# Tuning a helical minibinder against a DUF5655 protein

The surface this binder covers is a stretch of beta strands bordered by loops, where small alanine and glycine residues lie among histidines, threonines and charged side chains. It belongs to a DUF5655 domain-containing protein from Acidobacteriota.

Target sequence: MSHHIMNTNGHSVGEHFENREPVVKEIYKAIVRTAKKLGPVQQDPKKTSIHLVRKTAFAGIATRKTGLILTLKSDSDVVNKRIARREQASAHRWHLEIKLDAPNQVDQEIAAWLEKAYQLAG

The starting minibinder, 73 residues long: QEKELTPFQQEMLKKIEEYMDSDVEELVDRLEFSFGDSGDPEEKKLVKKVIKYLRKNPKATMREIRRFLEEQQ

This is the structural model for those sequences.
């Protein structure tokens, strides 16, 4: 018997790319590759997004037809033109939403924000 | 009647209202991401209670949800 271990919620990473342009998966792969340079990363697919998890979730990915929304946790209010939405989730936590539609947009700036989010999750 | 909610509860209620027209699992996903890994054990416990409540009551109104939060104080 083949055992396909899904996340505890019954969802898979792959399902998030159904009916999406192929580029969306390439953006996601770039994000995961960048995050894995920082240390262990668990991909935790939910119904409407994929959470990237160290000890706790540090990033969320919601796919769209031609791109995706990357949400990163932060301990500071970051003002940057690439941040489409930022939200104070608690006294010491902000969530930063970044829209990405090409893999090369996963650059040094995104990597720096991923690193900060990854460190908060440890 | 409205009791004073904690700042954490107020932010959860705001997030719930934002996703009220969504499928309950989309709402739960956003709550889990936004609030589920708080460093405060009481806040983590509250998030789990709210998620459980929403799954059991997927048609709950904002008034019912606010009342539930007030009852957890």

Every structure and outcome here is computed, and none is measured. Mutations are always in the binder, and each mutant is built on and compared with the baseline, the best design so far.

## Glu26 to Thr

Changing Glu26 to Thr in helix 2 is predicted to be harmless, with no gain to alter the baseline. Glutamate rests against target Thr48, which the shorter threonine only grazes. Binder Arg30 also loses its salt bridge to target Glu97, so neither contact seems essential.

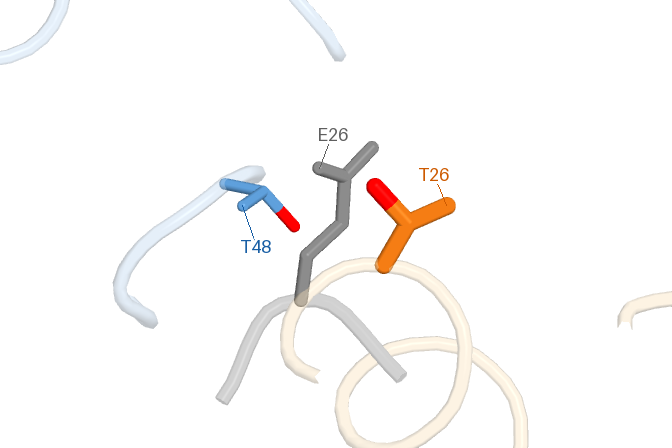
Glu26 to Thr beside target Thr48, with the old side chain gray, the new one orange and the target blue. These views use one predicted model apiece and draw its polar contacts as dashes; the text counts only contacts that most of the models share.

## Glu18 to Asp, Glu25 to Ala, Phe33 to Asn

With Glu18 to Asp, Glu25 to Ala and Phe33 to Asn, computed binding goes down sharply, and the mutant cannot be placed reliably. In the baseline, Glu18 in helix 1 pairs with target Arg85, and Glu25 in helix 2 lies against target Lys47.

Further along helix 2, Phe33 nestles among target His51, Ala57, Phe58, Ala59, Gly60, Thr71, Lys73 and His95. Putting a small polar amide in that pocket is a likely cause.

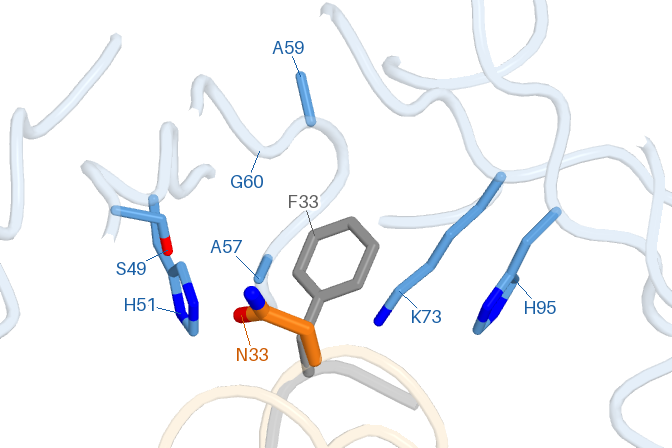
Phe33 to Asn, laid onto the baseline pose, near target His51, Ala57, Gly60, Lys73 and His95.

## Glu25 to Tyr, Phe33 to Arg, Asp37 to Asn

The mutant combining Glu25 to Tyr, Phe33 to Arg and Asp37 to Asn ranks far lower. Its placement is uncertain, but the old contacts suggest two problems. Arginine would bring positive charge close to target Lys73, while neutralizing Asp37, in a binder loop, removes a salt bridge to that same lysine.

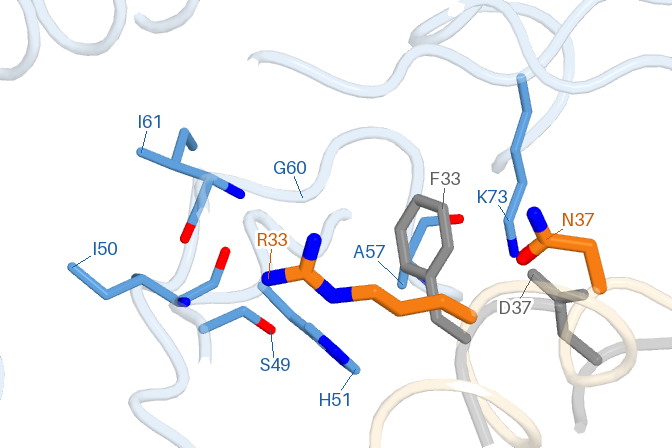
Phe33 to Arg and Asp37 to Asn, overlaid on the baseline pose, with target His51, Ala57 and Lys73.

## Asp23 to Gln, Asp29 to Leu, Phe33 to Leu

Together, Asp23 to Gln, Asp29 to Leu and Phe33 to Leu are expected to hurt, and no dependable complex emerges. Besides the aromatic ring, the binder gives up the salt bridge from loop residue Asp23 to target Lys47. Nor can leucine's side chain reproduce the hydrogen bonds from Asp29, in helix 2, to target Thr48, Ser49 and His51.

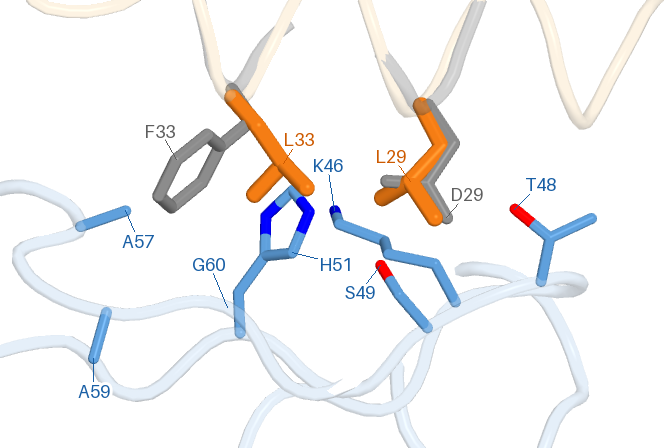
Phe33 to Leu and Asp29 to Leu, placed on the baseline pose, with target Lys46, Thr48, Ser49 and His51.

## Glu26 to His, Asp29 to Val

Predicted affinity is lower with Glu26 to His and Asp29 to Val, and the binder's position is again unsettled. Since position 26 accepts threonine, suspicion falls on valine, which offers no side-chain hydrogen bonds to the polar loop around target Thr48.

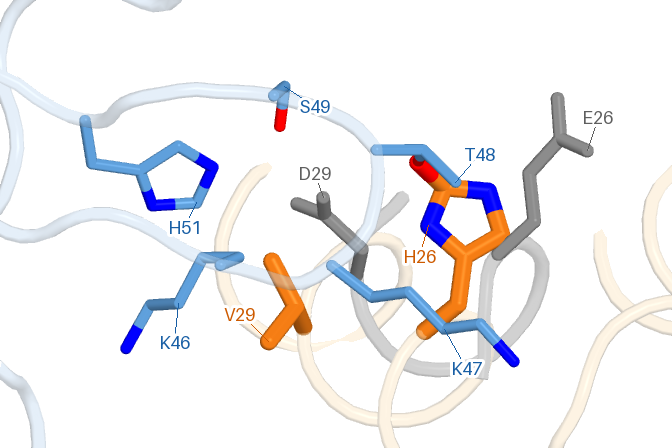
Asp29 to Val and Glu26 to His beside target Lys46, Lys47, Thr48, Ser49 and His51.

## Glu18 to Lys

With Glu18 to Lys, computed binding goes up, and this mutant becomes the baseline. Position 18 faces two opposite charges, target Arg85 and Glu87. Glutamate bridges to the arginine and lysine to the glutamate, each with a like charge nearby. Binder Asp29 meanwhile loses its hydrogen bonds to target Ser49. The new pairing may have better geometry, but the contacts alone don't explain the gain.

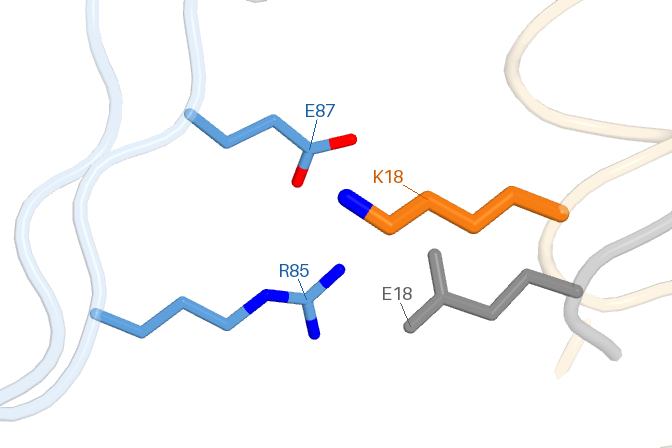
Glu18 to Lys with target Arg85 and Glu87.

## Glu26 to Asp, Phe33 to Gln, Asp37 to Glu

Combining Glu26 to Asp, Phe33 to Gln and Asp37 to Glu is predicted to be very harmful, leaving no trustworthy binding arrangement. Two of these mutations preserve charge, so the likeliest culprit is polar glutamine in place of the pocket-filling ring.

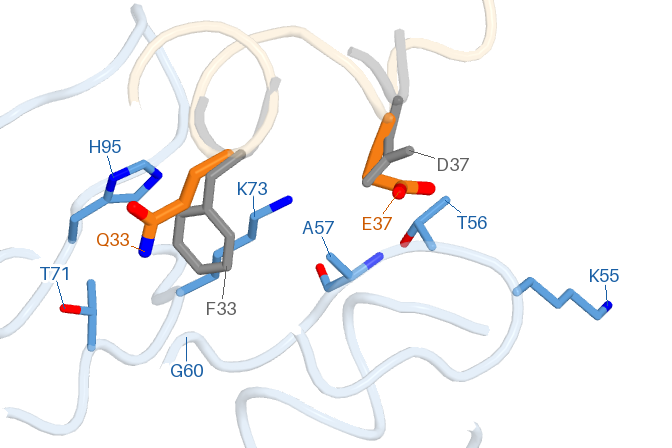
Phe33 to Gln and Asp37 to Glu, laid onto the baseline pose, near target Thr56, Ala57, Lys73 and His95.

## Lys15 to Ala, Glu25 to Thr, Glu32 to Lys

Predicted affinity is much lower after Lys15 to Ala, Glu25 to Thr and Glu32 to Lys. Thr25 still lies against target Lys47, but Ala15 in helix 1 forfeits a salt bridge to target Glu87. In helix 2, Lys32 replaces a bridge to target Lys46 with two neighboring positive charges. These electrostatic changes probably drive the drop.

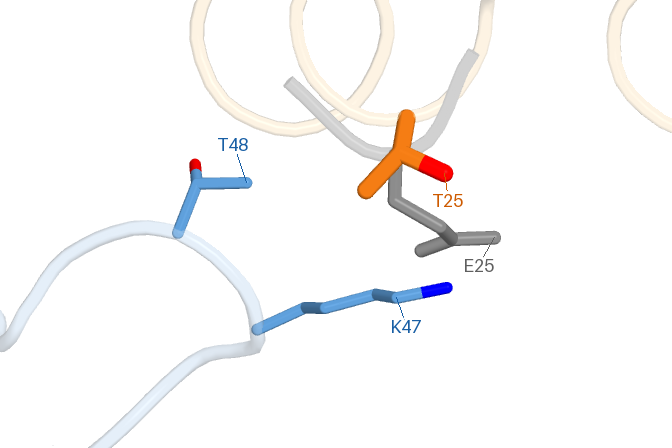
Glu25 to Thr next to target Lys47 and Thr48.

## Glu26 to Asp

On its own, Glu26 to Asp leaves computed binding about level, and the baseline keeps Glu26. Either acid only brushes target Thr48. This suggests that Asp26 is a bystander in the earlier triple mutant.

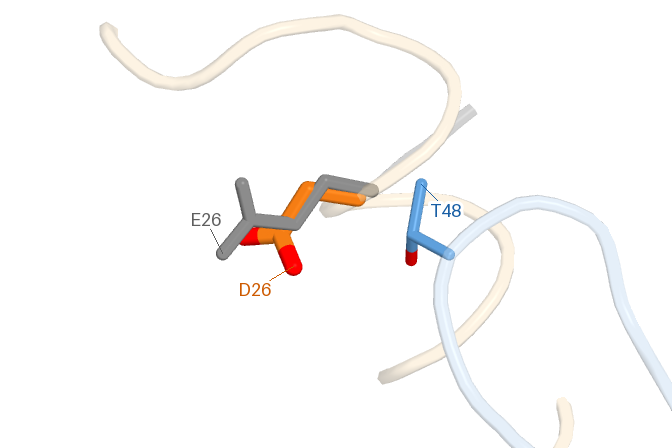
Glu26 to Asp beside target Thr48.

## Asp29 to Pro

The Asp29 to Pro mutant ranks lower. Aspartate leans on target Lys46 and hydrogen bonds to both the side chain and backbone of target Thr48, whereas proline merely skims target His51. Proline may also strain the helix, but lost hydrogen bonding would fit the leucine and valine mutants too.

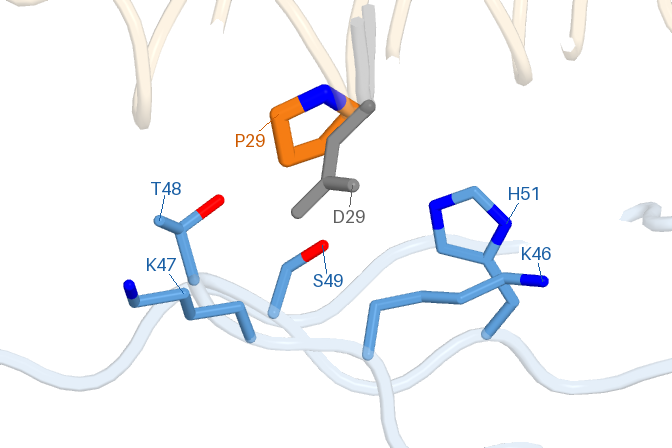
Asp29 to Pro with target Lys46, Lys47, Thr48, Ser49 and His51.

## Glu26 to Gln, Glu32 to Ala, Asp37 to Leu

Computed binding goes down with Glu26 to Gln, Glu32 to Ala and Asp37 to Leu. Position 26 stays peripheral, but Ala32 cannot pair with target Lys46. Leu37 still touches target Thr56, yet loses the bridge to target Lys73 and a hydrogen bond to the backbone of target Ala57. Removing two acids that face lysines plausibly explains the result.

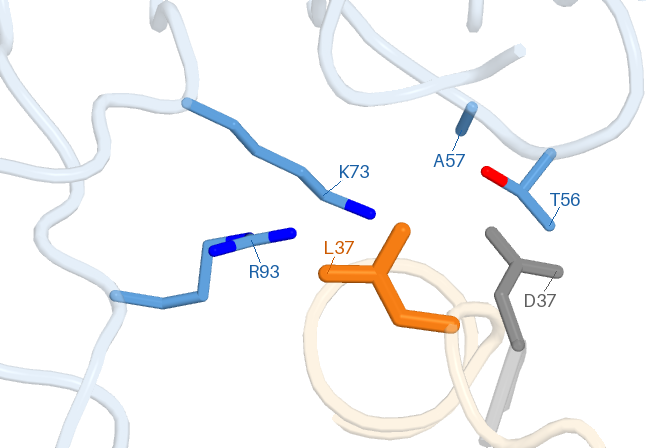
Asp37 to Leu among target Thr56, Ala57, Lys73 and Arg93.

## Tyr19 to Phe, Arg30 to Glu

Pairing Tyr19 to Phe with Arg30 to Glu is expected to hurt. Without its hydroxyl, residue 19 in helix 1 loses a hydrogen bond to target Arg85. Glu30, in helix 2, removes a positive charge near that arginine but finds no lasting partner. The hydroxyl may matter here, though the two effects cannot be separated.

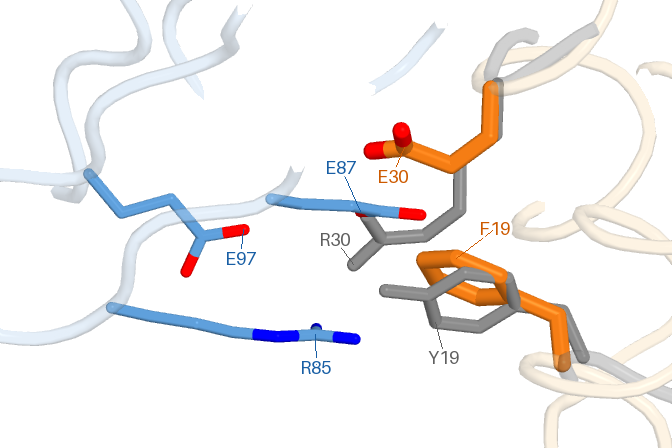
Tyr19 to Phe and Arg30 to Glu near target Arg85, Glu87 and Glu97.

## Phe33 to Leu

With Phe33 to Leu alone, predicted affinity is far lower. Leucine keeps contact with target His51, Thr71, Lys73 and His95 but no longer reaches the target strand from Ala57 to Gly60. Binder Lys18 also loses its bridge to target Glu87. Hydrophobicity is apparently not enough: the pocket seems to need the reach of a broad, flat ring.

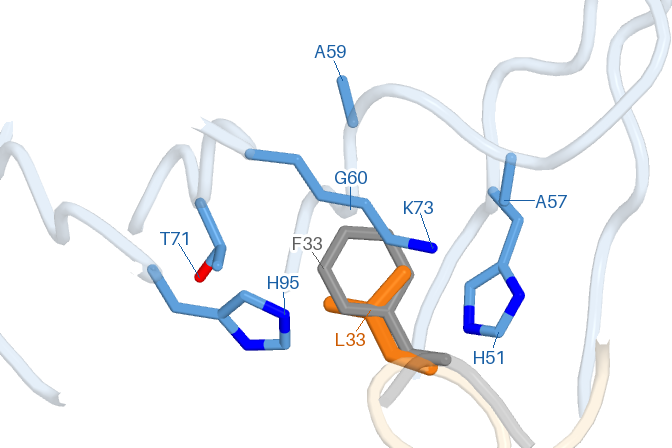
Phe33 to Leu among target His51, Ala57, Ala59, Gly60, Thr71, Lys73 and His95.

## Glu11 to Arg, Val24 to Pro, Arg30 to Glu

Combining Glu11 to Arg, Val24 to Pro and Arg30 to Glu is predicted to be helpful, and all three enter the baseline. In helix 1, Glu11 hardly reaches target Ala89, while the longer arginine lies along target Gln88, Ala89 and Ser90. Pro24 and Glu30 make no stable target contact, though proline may suit the start of helix 2.

Elsewhere, binder Asp23 gains a bridge to target Lys47, while binder Lys18 and Tyr19 lose their links to target Glu87 and Arg85. The added packing is a plausible contributor, but no single mutation can take the credit.

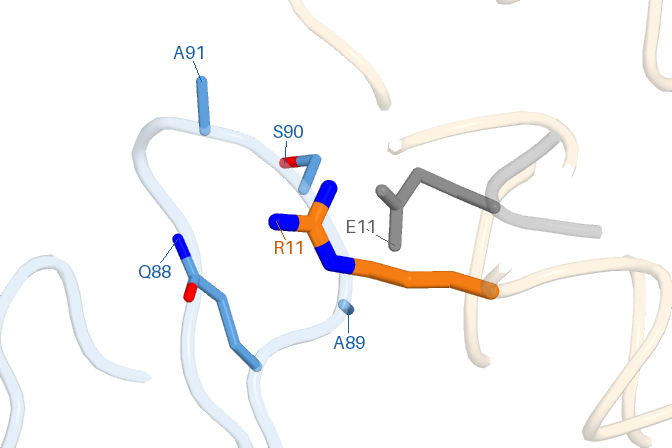
Glu11 to Arg alongside target Gln88, Ala89, Ser90 and Ala91.

## Glu25 to Leu, Ser34 to Thr, Asp37 to Glu

The mutant carrying Glu25 to Leu, Ser34 to Thr and Asp37 to Glu ranks much lower. Leu25 gives up a hydrogen bond to target His11 and contact with target Lys47, while Glu37 keeps the bridge to target Lys73. Thr34, in helix 2, presses more closely on target Ala89 and His95, and binder Arg11 loses touch with that alanine. Crowding may contribute, but the contacts don't clearly explain so large a drop.

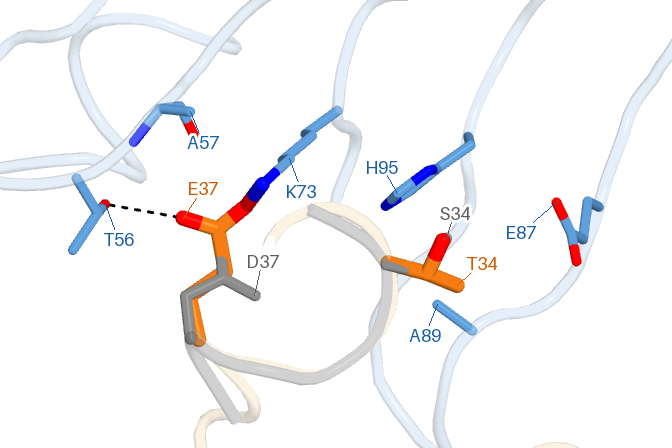
Asp37 to Glu and Ser34 to Thr with target Thr56, Lys73, Ala89 and His95.

## Arg11 to Phe, Phe35 to Tyr

Predicted affinity is higher with Arg11 to Phe and Phe35 to Tyr, and both join the baseline. Phe11 covers target Gln88 through Ser90, as arginine does, and extends to target Ala91. Tyr35, in helix 2, keeps its ring against target Ala89 and adds a hydrogen bond to that residue's backbone. Either or both could help, since small target side chains leave room for rings to approach the main chain.

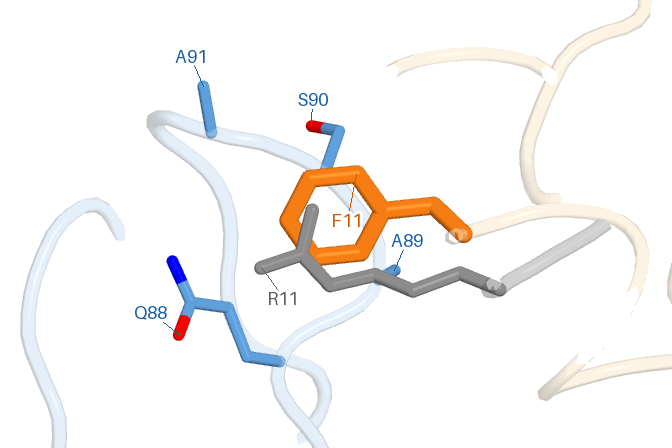
Arg11 to Phe alongside target Gln88, Ala89, Ser90 and Ala91.

## Phe33 to Ser, Tyr35 to Val, Asp37 to Gln

After Phe33 to Ser, Tyr35 to Val and Asp37 to Gln, computed binding goes down steeply, with no reliable placement on the target. Two contacting rings disappear, and the residue facing target Thr56 and Ala57 changes. Given the leucine result, tiny Ser33 could account for much of the loss.

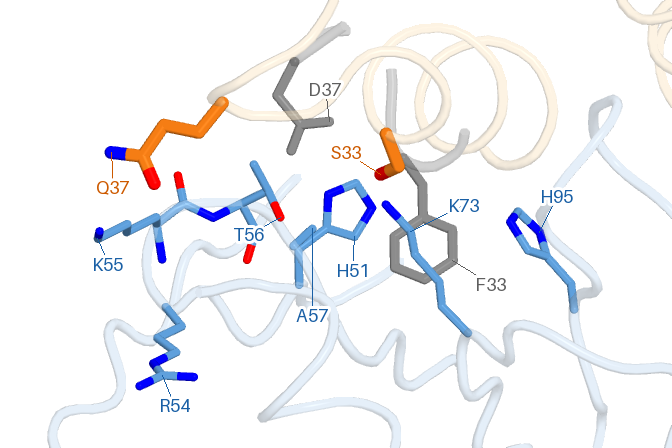
Phe33 to Ser and Asp37 to Gln, overlaid on the baseline pose, near target His51, Thr56, Ala57 and Lys73.

## What this target wants from a binder

The best design carries Glu11 to Phe, Glu18 to Lys, Val24 to Pro, Arg30 to Glu and Phe35 to Tyr. It ranks far higher than the start, and its interface is predicted with confidence.

Its sequence: QEKELTPFQQFMLKKIEKYMDSDPEELVDELEFSYGDSGDPEEKKLVKKVIKYLRKNPKATMREIRRFLEEQQ

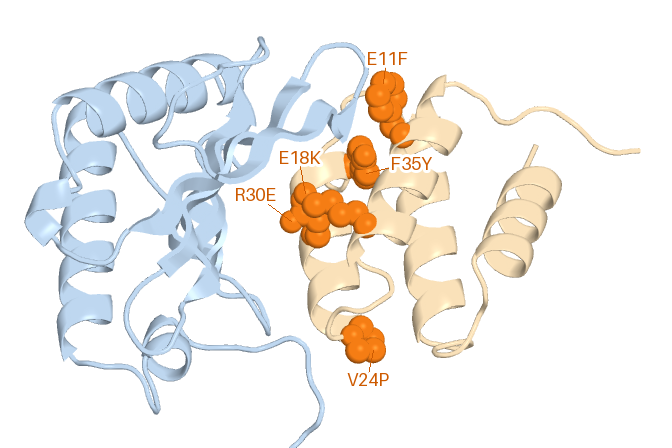
The final complex, with the target pale blue, the binder pale orange and side chains that differ from the start as orange spheres.

Above all, the predictions favor phenylalanine at binder position 33, spanning the pocket lined by target His51, Ala57 to Gly60, Lys73 and His95. Around it they favor acids: Asp29 to hydrogen bond with target Thr48 and, judging from combined mutations, Glu32 near target Lys46 and Asp37 beside target Thr56 and Ala57.

They also favor lysine at binder position 18, and probably 15, facing target Glu87, with Phe11 and Tyr35 together covering the region around target Ala89. Binder position 26 tolerates threonine or aspartate. The changes predicted to be worth avoiding are smaller or polar side chains at 33, nonpolar ones at 29 and, less certainly, the removal or reversal of acidic charges that face the target's lysines.